# Substitutions in an antibody Fv directed at a thioredoxin family protein

The target was a thioredoxin family protein from Lactobacillaceae. Its binding site spanned β-strands, neighbouring helices and loops, and mixed hydrophobic with charged side chains.

Target sequence: MSTIDKTLTLINFENNWCAQCYTQRPIINKISHDFNSYLNVRVVNSDVHPEPAKKYNVYSAPSTILLRDGKIVEKITRFIDQSQLTTLIKYYL

Starting Fv: VH: QVQLQQWGAGLLKPSETLSLTCAVYGGSVSSSFWSWIRQPPGKGLEWIGEILNEGFIFYNPSLKSRVTMSVDTSKNQFSLKVSSVTAADTAVYFCARDENGKYELDVWGKGTTVTVSS VL: QSVLTQPPSASGTPGQRVSISCSGSSSNIGGRNVWWYQQLPGTAPKLLIFDSNKRPSGVPDRFSGSKSGTSASLAISGLRSEDEADYYCAAADNRIDAAVFGTGTKVTVL

Predicted complex (target, then binder):
């Protein structure tokens, strides 16, 4: 797929008891596919890997952060629909 | 095209630390997630973990933090360490690219056979 | 730890169709895509199917994947002697936050 260094990383945070994560996950998958050349995407279960959520002060799920060169540029601590997330990603490209 | 070349010590005694290195050619170690997978003799594949950078390291919970991984951007390499090895850690170890973080392992190293003496 | 269940073996004669099942759960296949890997004897695995039903460049269209509910299937049509290999399904598992592999299926060409 991509052969060029990516500038953005999207981290989507879930946990074991997050009902809205089932609705969020298809959107994250679609975004990952649509922006494959520009964006690293990782879904994290904070009950298993709590370190990323702790590092970025994320205490709820679903939550989404965008990082550029390791620095946080957006933090959304609620469900975000595909249109809103697409707009946000394009702004930082 | 991205290619992976891996190396490390293949014969260990119990309690030693396994150390493997994977070099990335034709791409940047900074652009993808990088996984380690192992395969005991005659058995299936087990995902060990993966790393994007020092802030995003993910381990298979079954390995209970015996595993550390790192990235060396200056050498374009990533590495695996497994501490306190036993005979159960005997396997072929593969490095692989997870291009976008969704566990799609599209490029694999050739494997390094590691034997832990009993 | 979670594993995806596959039959240990499958066989066919050249030209036949062979199907390999992969059974998972709601925490993996039920909510996530499935990957398939081919491992020829003595070699590293190679990505064969991604996103449940898509082929990387260079994989013949006689390899196809499908997914329904918590199960997936790989089909090999027009079986050839070079298809003799081990085949593994894989998926992310949300409960353990890890990739999980299938138990593996050895395909034999008779």
């Amino acid at each position: 797929m991509s052969t060029i260094d990516k500038t953005l990383t999207l981290i989507n945070f879930e946990n074991n008891w997050c009902a809205q994560c089932y609705t969020q996950r298809p959107i994250i998958n679609k975004i990952s596919h649509d922006f494959n050349s520009y964006l690293n995407v990782r879904v994290v279960n904070s009950d298993v890997h709590p370190e990323p959520a702790k590092k970025y002060n994320v205490y709820s799920a679903p939550s989404t952060i965008l990082l550029r060169d390791g620095k946080i540029v957006e933090k959304i601590t609620r469900f975000i629909d595909q249109s809103q997330l697409t707009t946000l990603i394009k702004y930082y490209l | 095209q991205v290619q992976l070349q891996q190396w490390g010590a293949g014969l260990l005694k119990p309690s030693e630390t396994l150390s493997l290195t994977c070099a990335v050619y034709g791409g940047s170690v900074s652009s993808s997630f990088w996984s380690w997978i192992r395969q005991p003799p005659g058995k299936g594949l087990e995902w060990i973990g993966e790393i994007l950078n020092e802030g995003f390291i993910f381990y298979n919970p079954s390995l209970k933090s015996r595993v550390t991984m790192s990235v060396d951007t200056s050498k374009n390499q990533f590495s695996l360490k497994v501490s306190s090895v036993t005979a159960a850690d005997t396997a072929v170890y593969f490095c692989a690219r997870d291009e976008n973080g969704k566990y799609e392992l599209d490029v694999w190293g050739k494997g390094t056979t590691v034997t832990v003496s009993s | 730890q979670s594993v995806l269940t596959q039959p240990p073996s499958a066989s066919g004669t050249p030209g036949q169709r062979v199907s390999i099942s992969c059974s998972g759960s709601s925490s993996n296949i039920g909510g996530r895509n499935v990957w398939w890997y081919q491992q020829l004897p003595g070699t590293a695995p190679k990505l064969l199917i991604f996103d449940s039903n898509k082929r990387p460049s260079g994989v013949p269209d006689r390899f196809s994947g499908s997914k329904s509910g918590t199960s997936a299937s790989l089909a090999i049509s027009g079986l050839r002697s070079e298809d003799e290999a081990d085949y593994y399904c894989a998926a992310a598992d949300n409960r353990i936050d890890a990739a999980v592999f299938g138990t593996g299926t050895k395909v034999t060409v008779l």

All structures and outcomes described here were computed, not measured. Binder residues are marked HC (heavy chain) or LC (light chain), and numbering is sequential along each chain. Each mutant was built on and compared with the reference, the best design up to that point.

## LC R95Q

LC R95, in CDR-L3, only grazed target N16, N45 and V48. Its replacement by glutamine was expected to leave binding as it was, and the starting design remained the reference. Glutamine still brushed target N45 and V48, and the lost charge appeared to matter little.

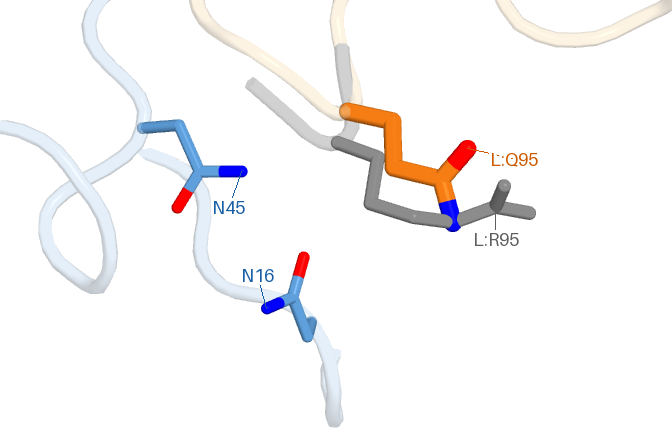
LC R95Q near target N16 and N45, with the old side chain in gray, the new one in orange and target residues in blue. Each close-up shows one of several predicted models, with close polar atoms joined by dashes; only those that persist from model to model count as bonds in the text.

## LC N94Q

The adjacent LC N94 hydrogen-bonded to target N45 through its own backbone. Modelled in complex with the target, the N94Q mutant seemed no different as a binder and was not retained. The bond persisted, probably because it did not rely on side-chain length.

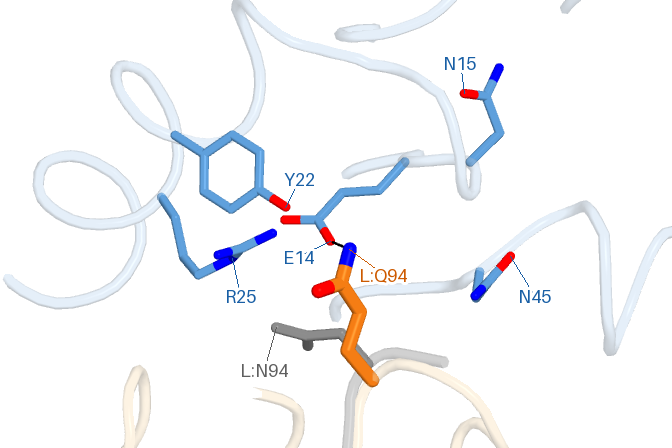
LC N94Q with target E14, N15, Y22, R25 and N45.

## HC Y59N

In CDR-H2, the backbone of HC Y59 bonded to target H49. With Y59N, predicted binding was level with the reference, which stayed in place. Asparagine preserved the bond, suggesting that the aromatic ring was dispensable.

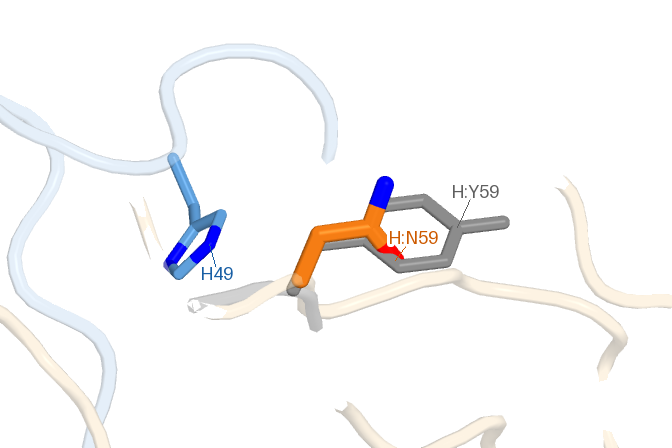
HC Y59N beside target H49.

## HC F56L

HC F56, also in CDR-H2, lay against a hydrophobic patch formed by target I11, P52 and Y56. Relative to the reference, F56L strengthened the modelled association and was carried forward. Leucine kept contact with target I11 and P52 but not Y56. A smaller aliphatic group may have fitted the patch more comfortably, although the contacts alone did not explain the gain.

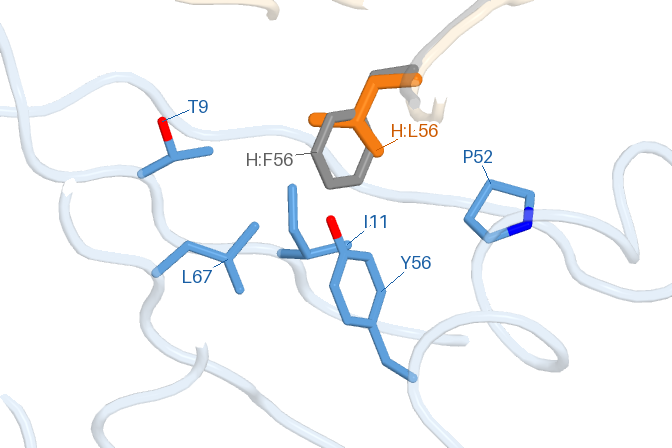
HC F56L among target T9, I11, P52, Y56 and L67.

## HC Y103W

HC Y103, in CDR-H3, both rested against target R42 and hydrogen-bonded to it. Y103W was expected to weaken binding and was set aside. Tryptophan maintained the packing without the hydrogen bond. Elsewhere, HC S31 gained a bond to the backbone of target K6, while LC N94 lost its bond to target N45. The larger ring may have shifted how the Fv sat on the site.

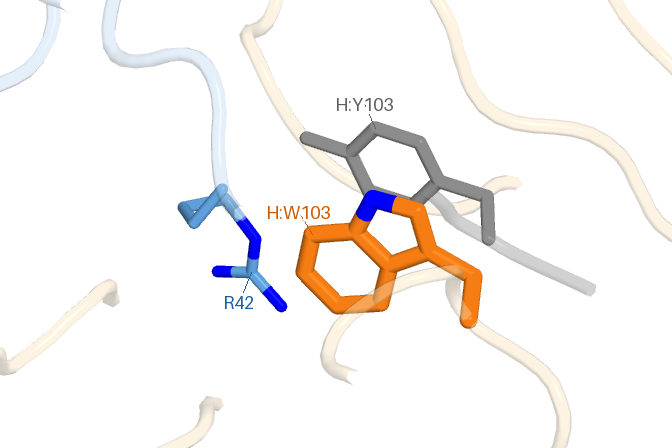
HC Y103W beside target R42.

## HC G101K

HC G101, in the same loop, made a backbone hydrogen bond to target R42. In the modelled complex, the G101K mutant appeared to be a weaker binder, and it was dropped. Lysine found no stable partner on the target. HC N100 lost its main-chain pairing with target V41 and HC Y103 its packing against target R42, although LC D97 gained a salt bridge to that arginine. A long, cationic side chain probably suited neither the loop's conformation nor the nearby positive charge.

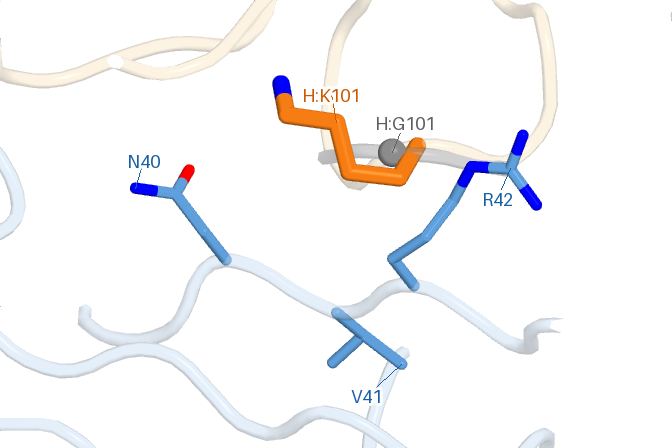
HC G101K with target N40, V41 and R42.

## HC G55D

HC G55, in CDR-H2, made only marginal contact with target P52 and K55. With G55D, computed binding rose, and HC G55D/F56L became the reference. Aspartate lay against target K55 and formed a salt bridge with it, while LC D97 gained a salt bridge to target R42. Pairing a carboxylate with the helical lysine was the likely source of the benefit.

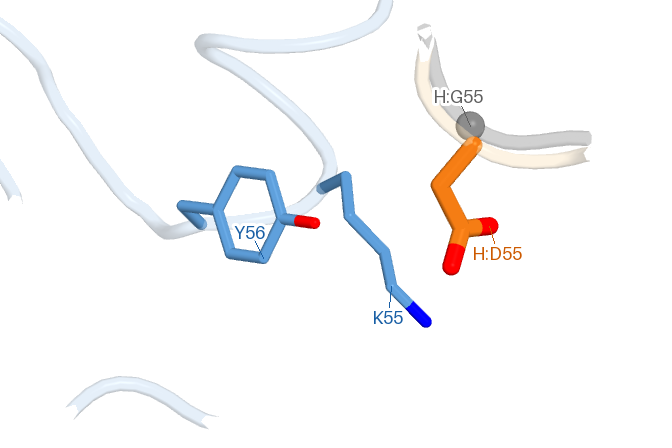
HC G55D beside target K55 and Y56.

## HC D55N

D55N exchanged the aspartate now paired with target K55 for a neutral amide of similar shape. Relative to the reference, it weakened the predicted association, so aspartate was kept. Asparagine still leaned on target K55, but the salt bridge disappeared, as did that between LC D97 and target R42. This suggested that the position rewarded charge more than packing alone.

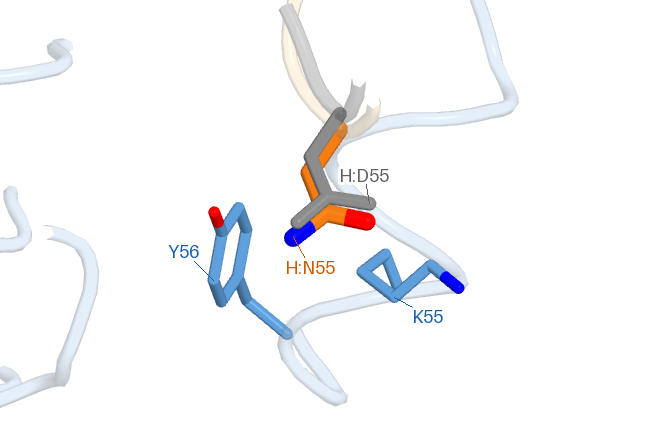
HC D55N beside target K55 and Y56.

## HC S28H

HC S28, in CDR-H1, scarcely reached target D5. S28H was expected to leave binding unchanged and was not adopted. Histidine packed against target D5 and hydrogen-bonded to it, but such peripheral polar contacts may only have repaid the cost of displacing water.

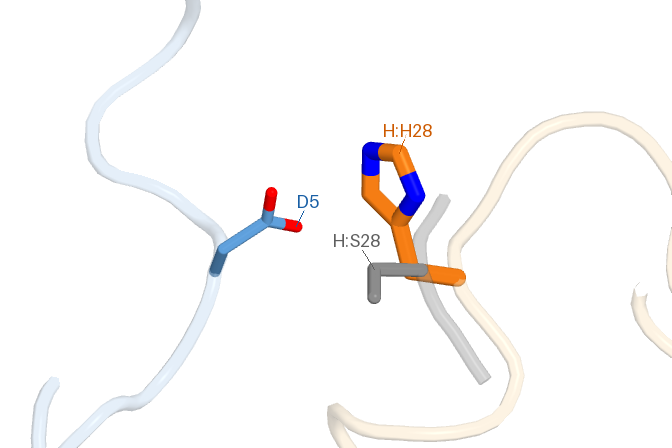
HC S28H beside target D5.

## HC F58I

The ring of HC F58, in CDR-H2, sat among target R42, V44, H49 and P52. Modelled with the target, the F58I mutant seemed a far weaker binder and was rejected. Isoleucine reached only target V44 and H49. The backbone bonds from HC Y59 to target H49 and from LC N94 to target N45 were lost, along with LC D97's packing against target V44. New contacts from HC D55 to target Y56 and from the LC D97 backbone to target H49 did not compensate. A β-branched side chain apparently could not span the surface covered by the flat ring.

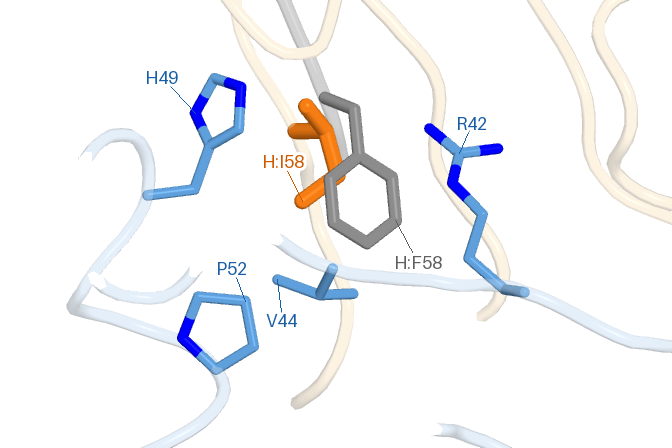
HC F58I among target R42, V44, H49 and P52.

## HC S32Y

HC S32, in CDR-H1, lightly touched target N40. With S32Y, predicted binding increased, making HC S32Y/G55D/F56L the reference. Tyrosine hydrogen-bonded to target S2 and the backbone of I4, and packed against K6. HC R97 and E99 also engaged target S2, and HC F33 met target T9, although HC S31 lost a bond to target D5. The long phenolic side chain probably helped to secure the target's N-terminal segment, which serine had not reached.

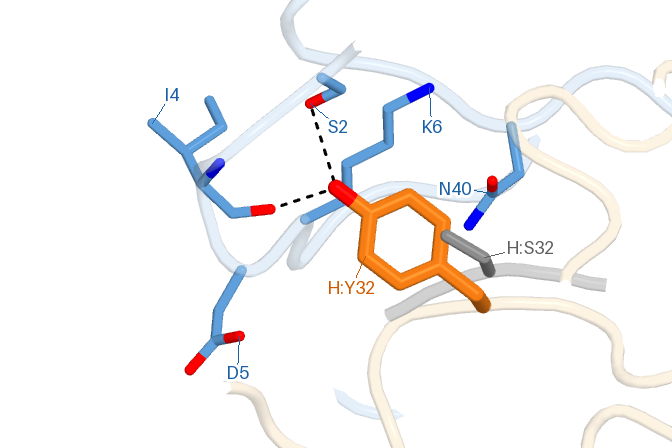
HC S32Y with target S2, I4, D5, K6 and N40.

## LC R95Q on HC S32Y/G55D/F56L

In this background, LC R95 made only glancing contact with target N45 and V48. Relative to the reference, R95Q did not appreciably alter the modelled association and was again left out. Glutamine skimmed the same residues, consistent with a side chain that contributed little.

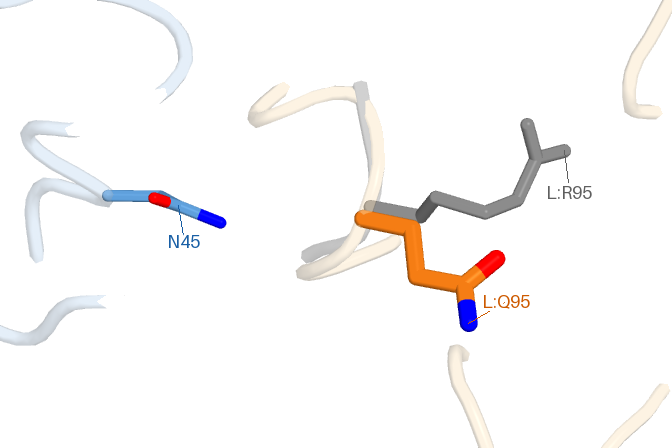
LC R95Q beside target N45.

## HC Y103D

HC Y103 still packed against and hydrogen-bonded to target R42. Y103D was expected to leave binding about the same, and tyrosine was retained. Despite its complementary charge, aspartate made no lasting target contact. HC N100 gained contacts with target K6 and N36, which may have offset both this loss and the separation of HC F33 from target T9. The earlier tryptophan penalty therefore seemed more attributable to bulk than to the missing hydrogen bond.

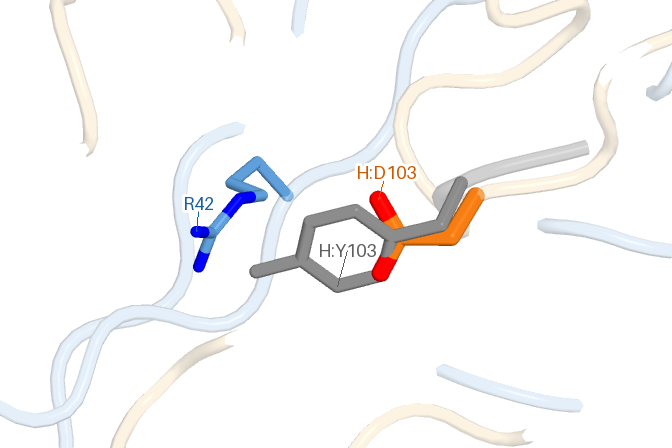
HC Y103D beside target R42.

## HC F58D

F58D placed a carboxylate where the ring had covered target R42, V44, H49 and P52. In the model, this mutant appeared to bind more weakly, and it was discarded. Aspartate formed a salt bridge with target R42 but gave up the packing, and HC Y59 lost its bond to target H49. Target R42 also changed partners, gaining bonds to HC D98 and G101 while losing those to HC Y103 and LC D97. The new ion pairs apparently could not replace the nonpolar contact.

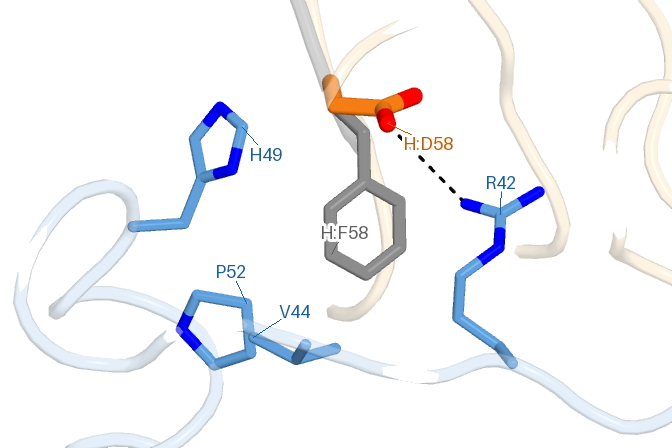
HC F58D among target R42, V44, H49 and P52.

## HC F58I on HC S32Y/G55D/F56L

With HC Y32 present, HC F58 still contacted target R42, V44, H49 and P52. Computed binding fell with F58I, and the reference stood. Isoleucine touched only target H49. The backbone bonds from HC Y59 and LC N94 were again lost, as was the salt bridge from HC D55 to target K55. HC N53 and D55 gained contacts with target Y56, and HC D98 with target R42. The ring thus seemed to support neighbouring interactions as well as its own.

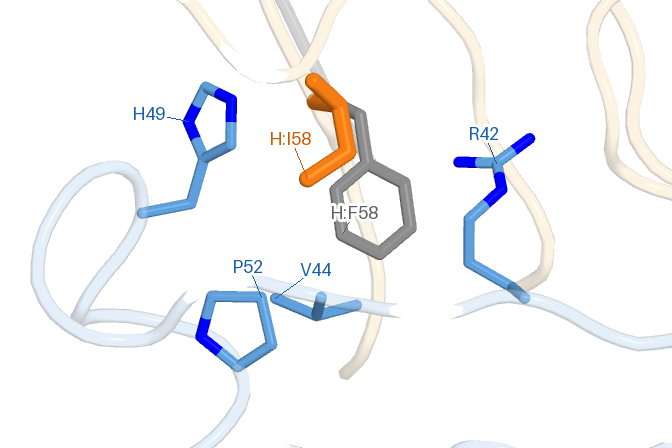
HC F58I with target R42, V44, H49 and P52.

## HC S32Y/G55D/F56L and the preferences of the site

The best design was HC S32Y/G55D/F56L, which was predicted to bind far better than the starting Fv, with a confidently modelled interface.

Final Fv: VH: QVQLQQWGAGLLKPSETLSLTCAVYGGSVSSYFWSWIRQPPGKGLEWIGEILNEDLIFYNPSLKSRVTMSVDTSKNQFSLKVSSVTAADTAVYFCARDENGKYELDVWGKGTTVTVSS VL: QSVLTQPPSASGTPGQRVSISCSGSSSNIGGRNVWWYQQLPGTAPKLLIFDSNKRPSGVPDRFSGSKSGTSASLAISGLRSEDEADYYCAAADNRIDAAVFGTGTKVTVL

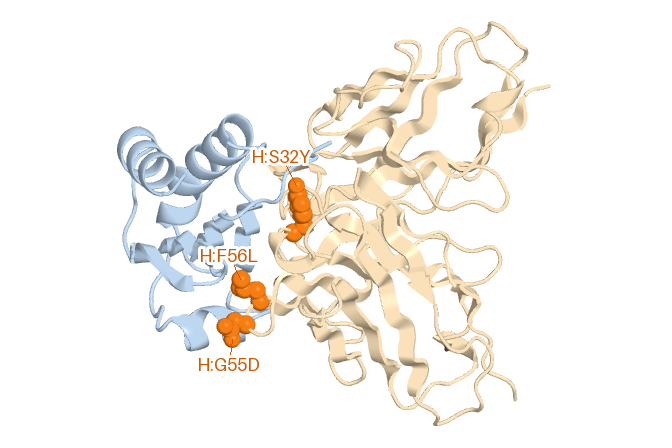
The final complex, with the target in pale blue, the binder in pale orange and the HC S32Y/G55D/F56L side chains as orange spheres.

The predictions favored an aromatic ring at HC 58 over target R42, V44, H49 and P52, with leucine at HC 56 against target I11 and P52. They also favored a negative charge at HC 55 opposite target K55, tyrosine at HC 32 along the target's N-terminal segment, and glycine at HC 101. In the final model, the acidic HC E50 and LC D97 paired with target R42, although neither was varied.

The predictions disfavored isoleucine or aspartate at HC 58, neutralising HC 55, lysine at HC 101 and tryptophan at HC 103, where aspartate was tolerated. The substitutions tried at peripheral positions (HC 28, LC 95) and at those bonding through the backbone (HC 59, LC 94) made little predicted difference.